# Fitting an antibody to the acidic loop and nonpolar patch of a cupin

How can one binder satisfy both carboxylates and hydrocarbon? A charged group gives up water reluctantly and needs a polar partner in exchange, whereas a nonpolar side chain needs a snug cover. The site considered here, on the (S)-ureidoglycine aminohydrolase cupin domain-containing protein from Pseudomonadota, presents both to an antibody Fv.

Target sequence: MIKPLMLDKALPELMPIGSVTNLGSVVVEGDPQASGAMIHGEPTDNLTCGIFACTKGKFKMTYPFDEMATVHEGSVKLTDIKTGVTVEYHKGDSWFTAKGTEVLWDITGERFVKHYMACINGQISG

Starting Fv: VH: QVQLVQSGAEVKKPGASVKVSCKAFGYTFTDYKIHWVRQAPGQGLEWVGWIDPEDGETNYAQKFQGRVTMTRDTSISTAYMELSRLRSDDTAVYYCARFNYNHLAFDIWGQGTMVTVSS VL: DIQMTQSPSSVSASVGDRVTIACRASESVSFLLNWYQQRPGKAPQLLIYAASLLQSGVPSRFSGSGSGTDFTLTINSLQPEDFATYYCQQVASSPLTFGGGTKLEIK

Folding the sequences together gives this model.
Amino acid sequence: MIKPLMLDKALPELMPIGSVTNLGSVVVEGDPQASGAMIHGEPTDNLTCGIFACTKGKFKMTYPFDEMATVHEGSVKLTDIKTGVTVEYHKGDSWFTAKGTEVLWDITGERFVKHYMACINGQISG
Amino acid sequence: QVQLVQSGAEVKKPGASVKVSCKAFGYTFTDYKIHWVRQAPGQGLEWVGWIDPEDGETNYAQKFQGRVTMTRDTSISTAYMELSRLRSDDTAVYYCARFNYNHLAFDIWGQGTMVTVSS
Amino acid sequence: DIQMTQSPSSVSASVGDRVTIACRASESVSFLLNWYQQRPGKAPQLLIYAASLLQSGVPSRFSGSGSGTDFTLTINSLQPEDFATYYCQQVASSPLTFGGGTKLEIK
């Protein structure tokens, strides 16, 4: 079954998650508040897909999964802490983050929204 | 109305198998996983596993791996749980429950099916 | 496996009382903690999800709090229909696990 994630459609109702610290992040600036919806999978599944939204602020996250994401709304600056490289992503832009990567998130606008697909054990061995 | 309706009570001998059904009403059956949870008399709740009705994918608690089989028939919106090589400590009420992705919780439960395993 | 420990295992209380029930996880479950109410002879019913959010139709006298490993369900001003068994559940790690339950009895 196809479950659409449309860039030009209104979001479904999102579940409030609270502070990004509830997701294991460390706040650097502000009080960023997360919300989300799963389109596919449960939190315990290897493969999950859904929507993540977050308000203004800065936080650090070490990724517990491999993730591909596409911006639905707003913009974010992501800094790979190991390399020091910062890239800003806008609506329609995508990126991949490998499991274990420590990333600084910087959301300067009121709200940021992404579509994501995440895989906890993304090893392909055949 | 959204509900899950389970098959009736079963009495089985040790070593037999049982198959419990769970029919969905009032929502799109393939949109939500069905989890199975059991409760021995006077005891707490124990997770058995889940089935995704869309593709038939399953995940079982290790305790039940090799003895439990979950299936579904999408044409009649029904999930099944079969437990084999029954023993007396499998005596329990078996519940099916819908996992709601918006709540990350079991928002709808079947009424339960009592399975009694006695010699 | 993440073990969920509830306390107390039972509590006797009167209508109008305030009751708190604790749930402790053996390792962090973040906000992924639910509470269910089970009346005798009935299936469990969802009461609270995401640690603190009330399911539709649940009276405001119920509240949940906590994150990580320590969670609390509070019932303010008990009503006769609140005498039941309460279970916490984590959905952060497979296998999904429930607390042992807390039986709330009328005094």
């Amino acid at each position: 079954m196809i479950k659409p994630l449309m860039l030009d459609k209104a979001l479904p109702e999102l579940m409030p998650i609270g502070s990004v610290t509830n997701l294991g992040s460390v706040v650097v600036e502000g009080d960023p508040q997360a919300s989300g919806a799963m389109i596919h999978g449960e939190p315990t599944d290897n493969l999950t897909c859904g929507i993540f939204a977050c308000t203004k602020g800065k936080f650090k996250m070490t990724y517990p999964f491999d993730e591909m994401a596409t911006v639905h709304e707003g913009s974010v600056k992501l800094t790979d802490i190991k390399t020091g490289v910062t890239v800003e992503y806008h609506k329609g832009d995508s990126w991949f983050t490998a499991k274990g990567t420590e990333v600084l998130w910087d959301i300067t606008g009121e709200r940021f929204v992404k579509h994501y697909m995440a895989c906890i054990n993304g090893q392909i061995s055949g | 109305q959204v509900q899950l309706v389970q098959s009736g009570a079963e009495v089985k001998k040790p070593g037999a198998s049982v198959k419990v059904s769970c029919k969905a009403f009032g929502y799109t059956f393939t949109d939500y996983k069905i989890h199975w949870v059991r409760q021995a008399p006077g005891q707490g709740l124990e997770w058995v596993g889940w089935i995704d009705p869309e593709d038939g994918e399953t995940n079982y608690a290790q305790k039940f791996q090799g003895r439990v089989t979950m299936t579904r028939d999408t044409s009649i919106s029904t999930a099944y749980m079969e437990l084999s090589r029954l023993r007396s400590d499998d005596t329990a009420v078996y519940y099916c429950a819908r996992f709601n992705y918006n709540h990350l919780a079991f928002d709808i439960w079947g009424q339960g099916t009592m399975v009694t395993v006695s010699s | 496996d993440i073990q969920m420990t509830q306390s107390p295992s039972s509590v006797s209380a009167s209508v109008g009382d305030r009751v708190t029930i604790a749930c402790r996880a053996s390792e962090s479950v973040s906000f992924l903690l639910n509470w269910y109410q089970q009346r005798p002879g009935k299936a469990p019913q969802l009461l609270i999800y995401a640690a603190s959010l009330l399911q539709s139709g649940v009276p405001s006298r119920f509240s949940g709090s906590g994150s990580g490993t320590d969670f609390t369900l509070t019932i303010n001003s008990l009503q006769p229909e609140d005498f039941a068994t309460y279970y916490c559940q984590q959905v952060a790690s497979s296998p999904l696990t429930f607390g042992g339950g807390t039986k709330l009895e009328i005094k």

HC and LC mark the binder's heavy and light chains, and residues without either label belong to the target. Numbering runs sequentially along each chain and follows no antibody scheme. All structures and outcomes here come from a structural model and, though plausible, have not been checked by experiment.

At the start, HC K33, HC H35, HC F99 and HC Y101 face the target loop running from G41 to D45. LC F31, LC Y49 and LC A50 gather around M15, on a strand, while HC L104 spans M15, M38 and P43. Each round is compared with the reference, meaning the best design so far.

## 1. LC position 53

What follows from changing L to N at LC position 53, in CDR-L2?

Prediction: The modelled interface improves. Leucine rests against P16, whereas asparagine forms a hydrogen bond to that residue's backbone. Proline has no amide hydrogen to donate, but its carbonyl can accept one from a side-chain amide, which plausibly explains the gain. A hydrogen bond also appears between the framework residue LC S67 and N22. The change enters the reference.

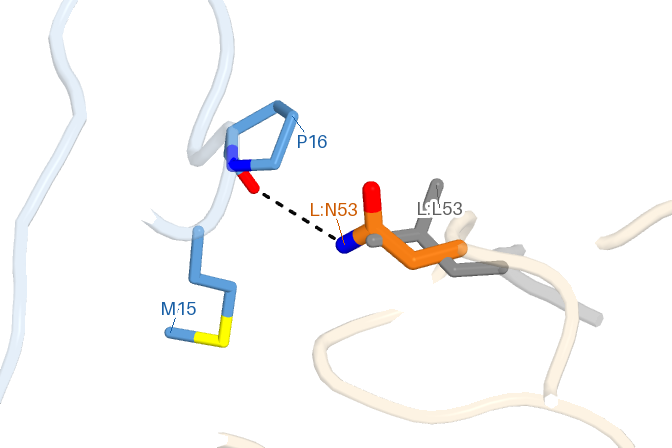
L to N at LC position 53, with the old side chain gray, the new one orange, and target M15 and P16 blue. Dashes in these pictures mark polar contacts in a single prediction; the text counts only contacts that most of the models share.

## 2. LC position 94

How does the design fare with S to L at LC position 94, in CDR-L3?

Prediction: It is a better predicted binder. Serine only grazes T44, while the longer leucine settles against it. Threonine carries a methyl group as well as a hydroxyl, so it can suit a nonpolar neighbor. Elsewhere, HC F99 gains contact with P43 and HC E54 loses its packing against M1. The leucine is carried forward.

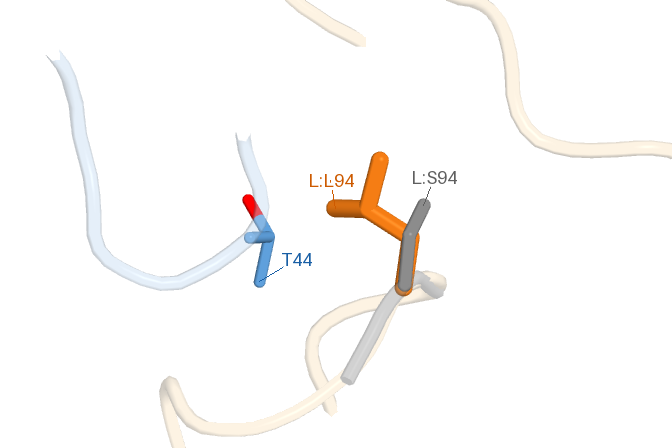
S to L at LC position 94, beside target T44.

## 3. HC position 33

Does it matter if one positive side chain replaces another, K to R at HC position 33 in CDR-H1?

Prediction: Arginine outperforms lysine in silico. Lysine lies against E42 but forms a salt bridge only with D45. Arginine keeps the packing and pairs with both acids, probably because its broad guanidinium group offers hydrogen bonds in several directions. Although HC F99 loses its contact with P43, this variant becomes the reference.

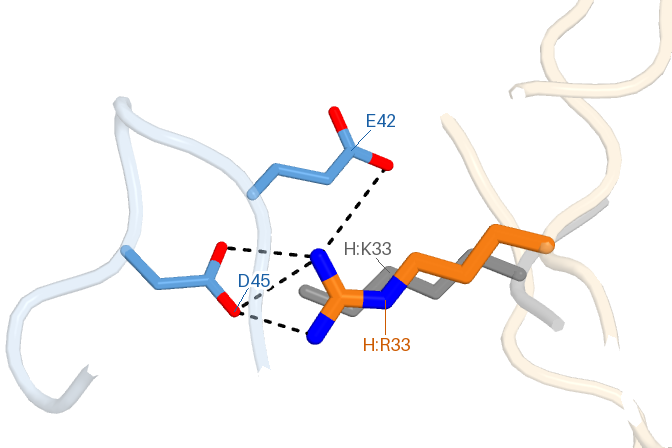
K to R at HC position 33, with target E42 and D45.

## 4. HC position 99 and LC position 31

What is the effect of F to Y at HC position 99, in CDR-H3, together with F to I at LC position 31, in CDR-L1?

Prediction: The pair is disfavored by the calculation. HC Y99 sits against E42 just as phenylalanine does. At LC position 31, however, a ring spanning M15, I17 and L23 gives way to a branched chain that meets I17 and N22. HC Y101 also loses packing with M38 and E42, and LC S67 with N22. Losing the ring is a reasonable suspect, but neither change is tested alone. Both are dropped.

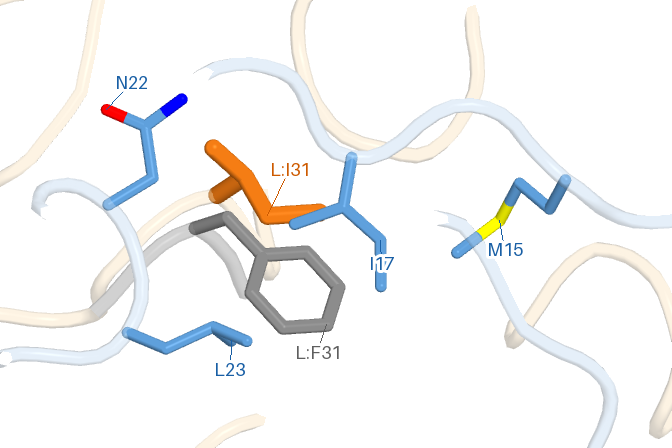
F to I at LC position 31, among target M15, I17, N22 and L23.

## 5. LC position 31

What about F to Y at LC position 31, on its own?

Prediction: The modelled interface holds about level. Tyrosine covers M15, I17 and L23 as phenylalanine does, although HC Y101 slips away from M38. The flat ring seems to be what this patch uses, and the hydroxyl adds nothing evident. The reference keeps phenylalanine.

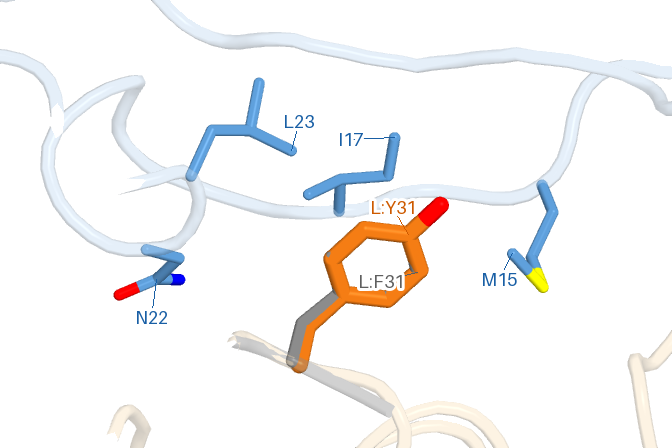
F to Y at LC position 31, with target M15, I17, N22 and L23.

## 6. LC position 93

How does the calculation respond to S to T at LC position 93, in CDR-L3?

Prediction: It has no clear preference. Both side chains merely brush T44, so the added methyl group apparently finds little to cover. Serine stays.

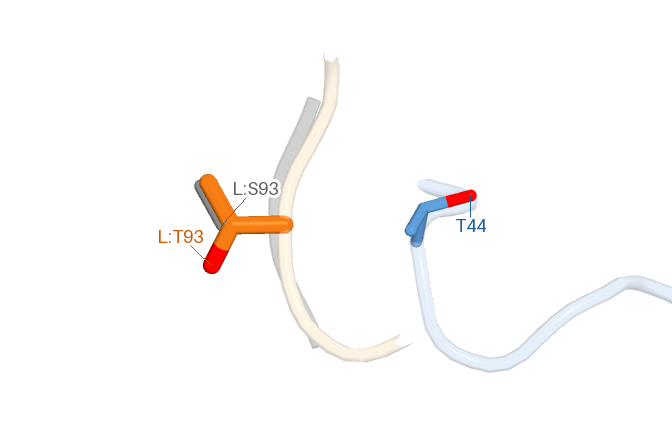
S to T at LC position 93, near target T44.

## 7. HC position 105

What happens with A to G at HC position 105, in CDR-H3?

Prediction: The variant is about as likely to bind, by the model. Neither residue makes lasting contact with the target. Glycine can loosen a loop, but no net effect shows here, and alanine is retained.

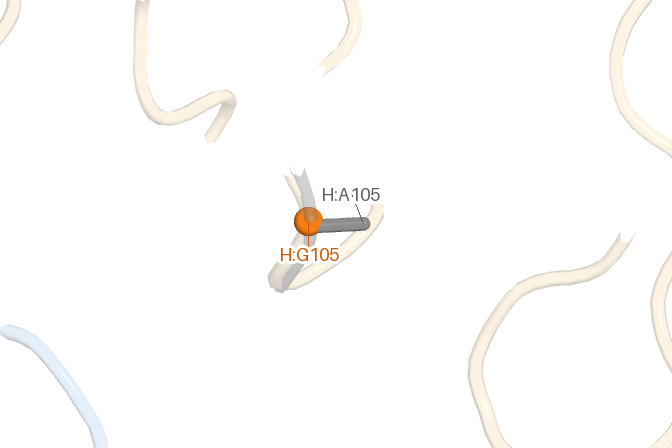
A to G at HC position 105, with no target residue near enough to be drawn.

## 8. LC position 92

What does A to H at LC position 92, in CDR-L3, do to the design?

Prediction: Its performance in silico is essentially unchanged. Histidine is larger and more polar than alanine, yet it too only skims P43 and T44. Added size near a target need not produce added packing. The reference stands.

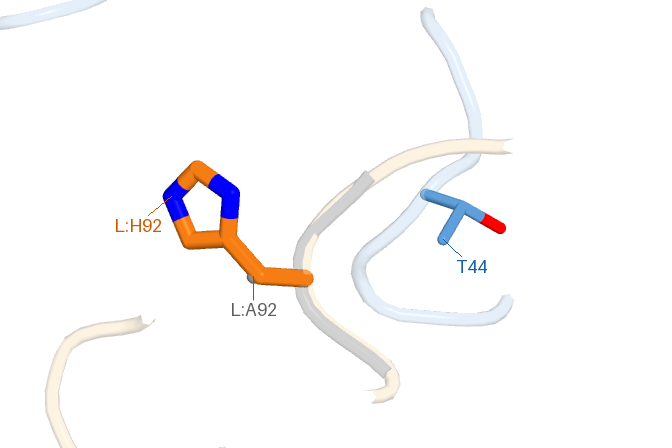
A to H at LC position 92, near target T44.

## 9. LC positions 50 and 91

What comes of combining A to L at LC position 50, in CDR-L2, with V to L at LC position 91, in CDR-L3?

Prediction: The modelled interface deteriorates sharply. Locally little looks amiss, since LC L50 still meets M15 and LC L91 lies against P43, which valine hardly reaches. The losses fall on other residues: LC F31 parts from M15, and HC Y101 from M38 and E42. The extra bulk may disturb a close fit, though this round cannot divide the blame. Neither change is kept.

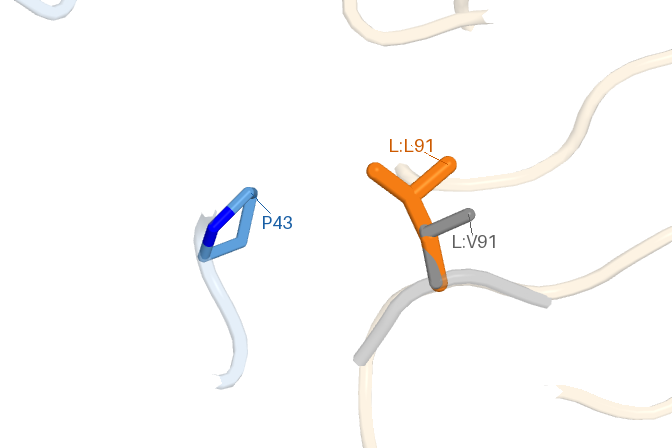
V to L at LC position 91, beside target P43.

## 10. LC position 50

How does A to F at LC position 50 compare with the reference?

Prediction: It gives a far poorer predicted binder. The ring reaches P16 and I17 in addition to M15, and HC N102 and HC H103 also come against M15. Meanwhile HC L104 and LC F31 both lose M15, and HC Y101 loses E42. A likely reading is that alanine leaves room for the methionine to nest among its neighbors, and that the new contacts do not repay the disruption. Alanine remains.

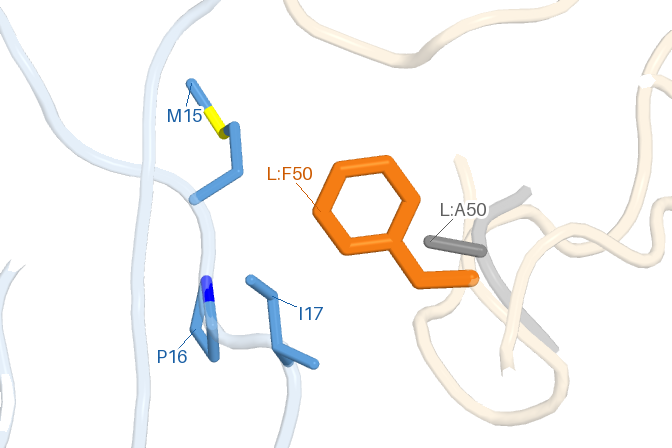
A to F at LC position 50, with target M15, P16 and I17.

## 11. HC position 33

What results from R to Y at HC position 33?

Prediction: The variant is much less likely to bind, by the model. Arginine pairs with E42 and D45, but with tyrosine the model cannot place the antibody reliably, so no new contacts can be described. A neutral phenol cannot form salt bridges, and the missing charge is the probable cause. The reference keeps arginine.

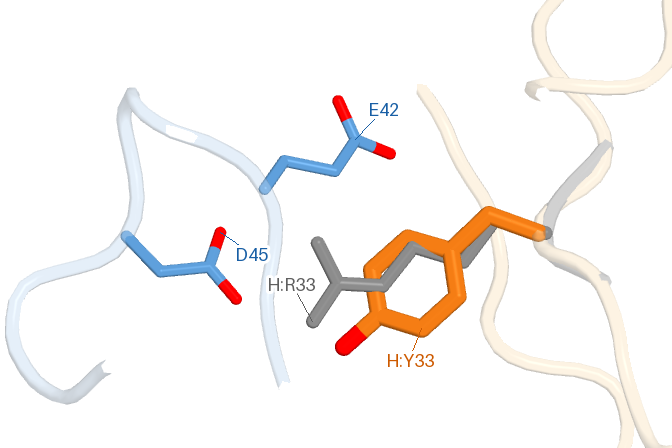
R to Y at HC position 33, overlaid on the reference pose with target E42 and D45.

## 12. HC position 101 and LC position 30

How does the design respond to Y to L at HC position 101, in CDR-H3, along with S to L at LC position 30, in CDR-L1?

Prediction: The calculation favors the pair. In the reference, HC Y101 touches M38, G41 and E42; leucine keeps only E42, while HC F99 regains P43. At LC position 30, a hydrogen bond to the backbone of N22 is exchanged for packing against L23, in a target helix. Leucine against leucine may be worth more than a hydrogen bond that competes with water, but the gain cannot be assigned to either change alone. Both join the reference.

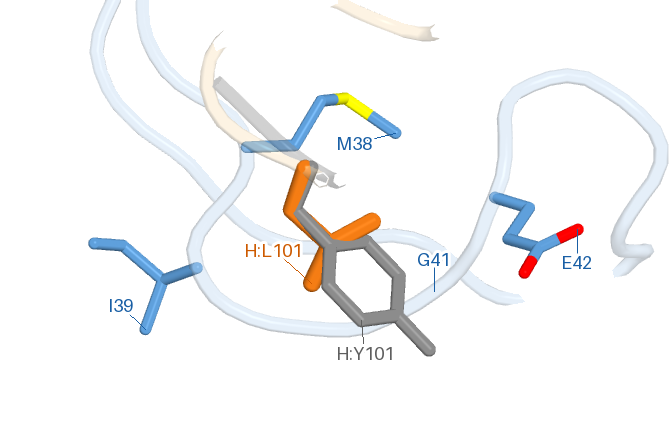
Y to L at HC position 101, with target M38, I39, G41 and E42.

## 13. HC position 33

In this new reference, what is the effect of R to L at HC position 33?

Prediction: Leucine underperforms badly in silico. The model again settles on no trustworthy arrangement of the complex. A hydrocarbon side chain cannot reproduce arginine's salt bridges to E42 and D45. With aromatic and aliphatic replacements faring alike, a need for positive charge is the simplest inference. The change is discarded.

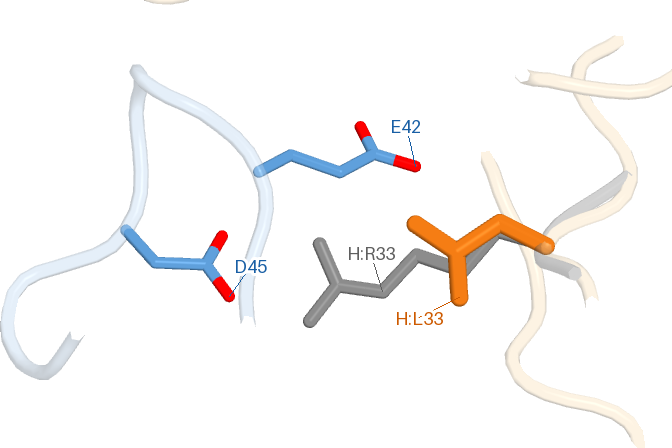
R to L at HC position 33, overlaid on the reference pose with target E42 and D45.

## 14. HC position 54 and LC position 30

What follows from E to W at HC position 54, in CDR-H2, plus L to Y at LC position 30?

Prediction: The variant is a comparable predicted binder. Tryptophan lies against M1, as glutamate does in the current reference. LC Y30 keeps L23 and extends to G24, while LC N53 loses its packing with P16. The changes may each be neutral or may offset one another, and the contacts do not say which. Neither is adopted.

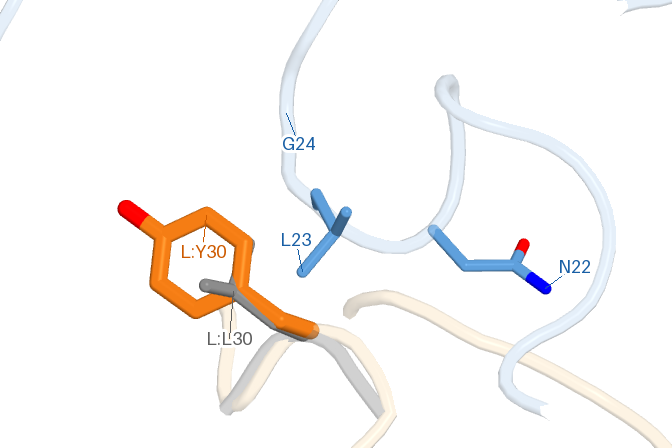
L to Y at LC position 30, with target N22, L23 and G24.

## 15. HC position 33

What happens on changing R to K at HC position 33, restoring the starting residue?

Prediction: The two designs perform about equally in silico. Lysine keeps the packing against E42 and the salt bridge to D45, but gives up the bridge to E42. The contrast with tyrosine and leucine suggests that charge is the main requirement. Arginine's advantage in round 3 does not recur in this background, and the contacts do not explain why. Arginine stays.

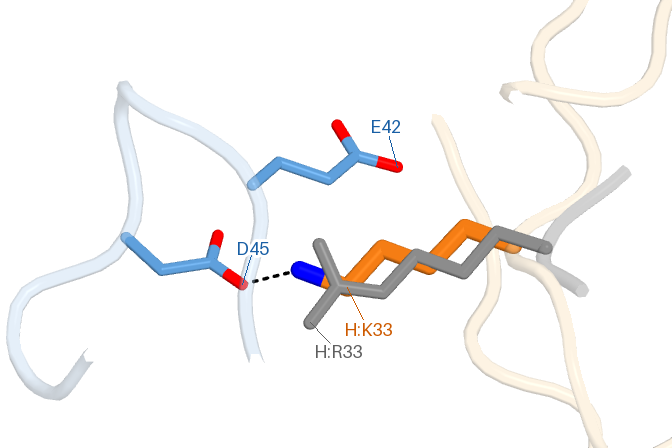
R to K at HC position 33, with target E42 and D45.

## The resulting design

The best design overall is the reference established in round 12. It carries K to R at HC position 33, Y to L at HC position 101, S to L at LC position 30, L to N at LC position 53 and S to L at LC position 94. It is a far better predicted binder than the start, and its interface is modelled with confidence.

Final Fv: VH: QVQLVQSGAEVKKPGASVKVSCKAFGYTFTDYRIHWVRQAPGQGLEWVGWIDPEDGETNYAQKFQGRVTMTRDTSISTAYMELSRLRSDDTAVYYCARFNLNHLAFDIWGQGTMVTVSS VL: DIQMTQSPSSVSASVGDRVTIACRASESVLFLLNWYQQRPGKAPQLLIYAASNLQSGVPSRFSGSGSGTDFTLTINSLQPEDFATYYCQQVASLPLTFGGGTKLEIK

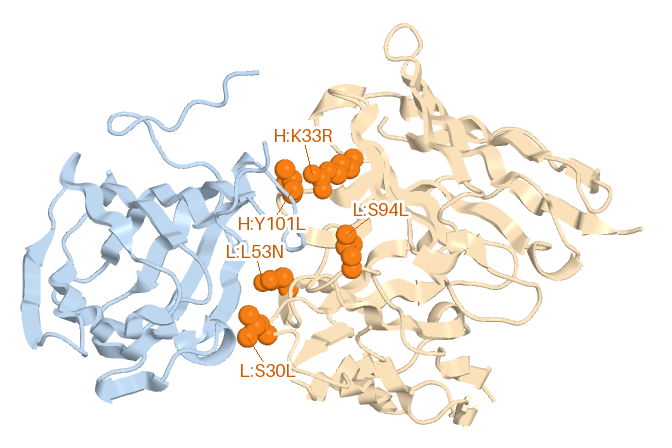
The whole final complex, with the target pale blue, the binder pale orange and the side chains that differ from the start as orange spheres.

## What this target wants from a binder

At the acidic loop, the predictions favor a positive side chain at HC position 33, facing E42 and D45, with arginine matching or exceeding lysine. Around it, HC H35 hydrogen-bonds to E42, HC F99 and HC L101 lie against the same residue, and LC L32 covers P43. Leucine is preferred to serine at LC position 94, where it reaches T44.

At the nonpolar patch, they favor an aromatic ring at LC position 31 and a small alanine at LC position 50, which surround M15 together with LC Y49 and HC L104. Asparagine at LC position 53 suits the backbone of P16. Leucine at LC position 30, against L23, is favored as a pair with leucine at HC position 101.

The calculations argue most strongly against a neutral residue at HC position 33 and against bulk at LC position 50, even when that bulk brings new contacts. They are indifferent to the changes tried at LC positions 92 and 93 and HC position 105, which touch the target little or not at all.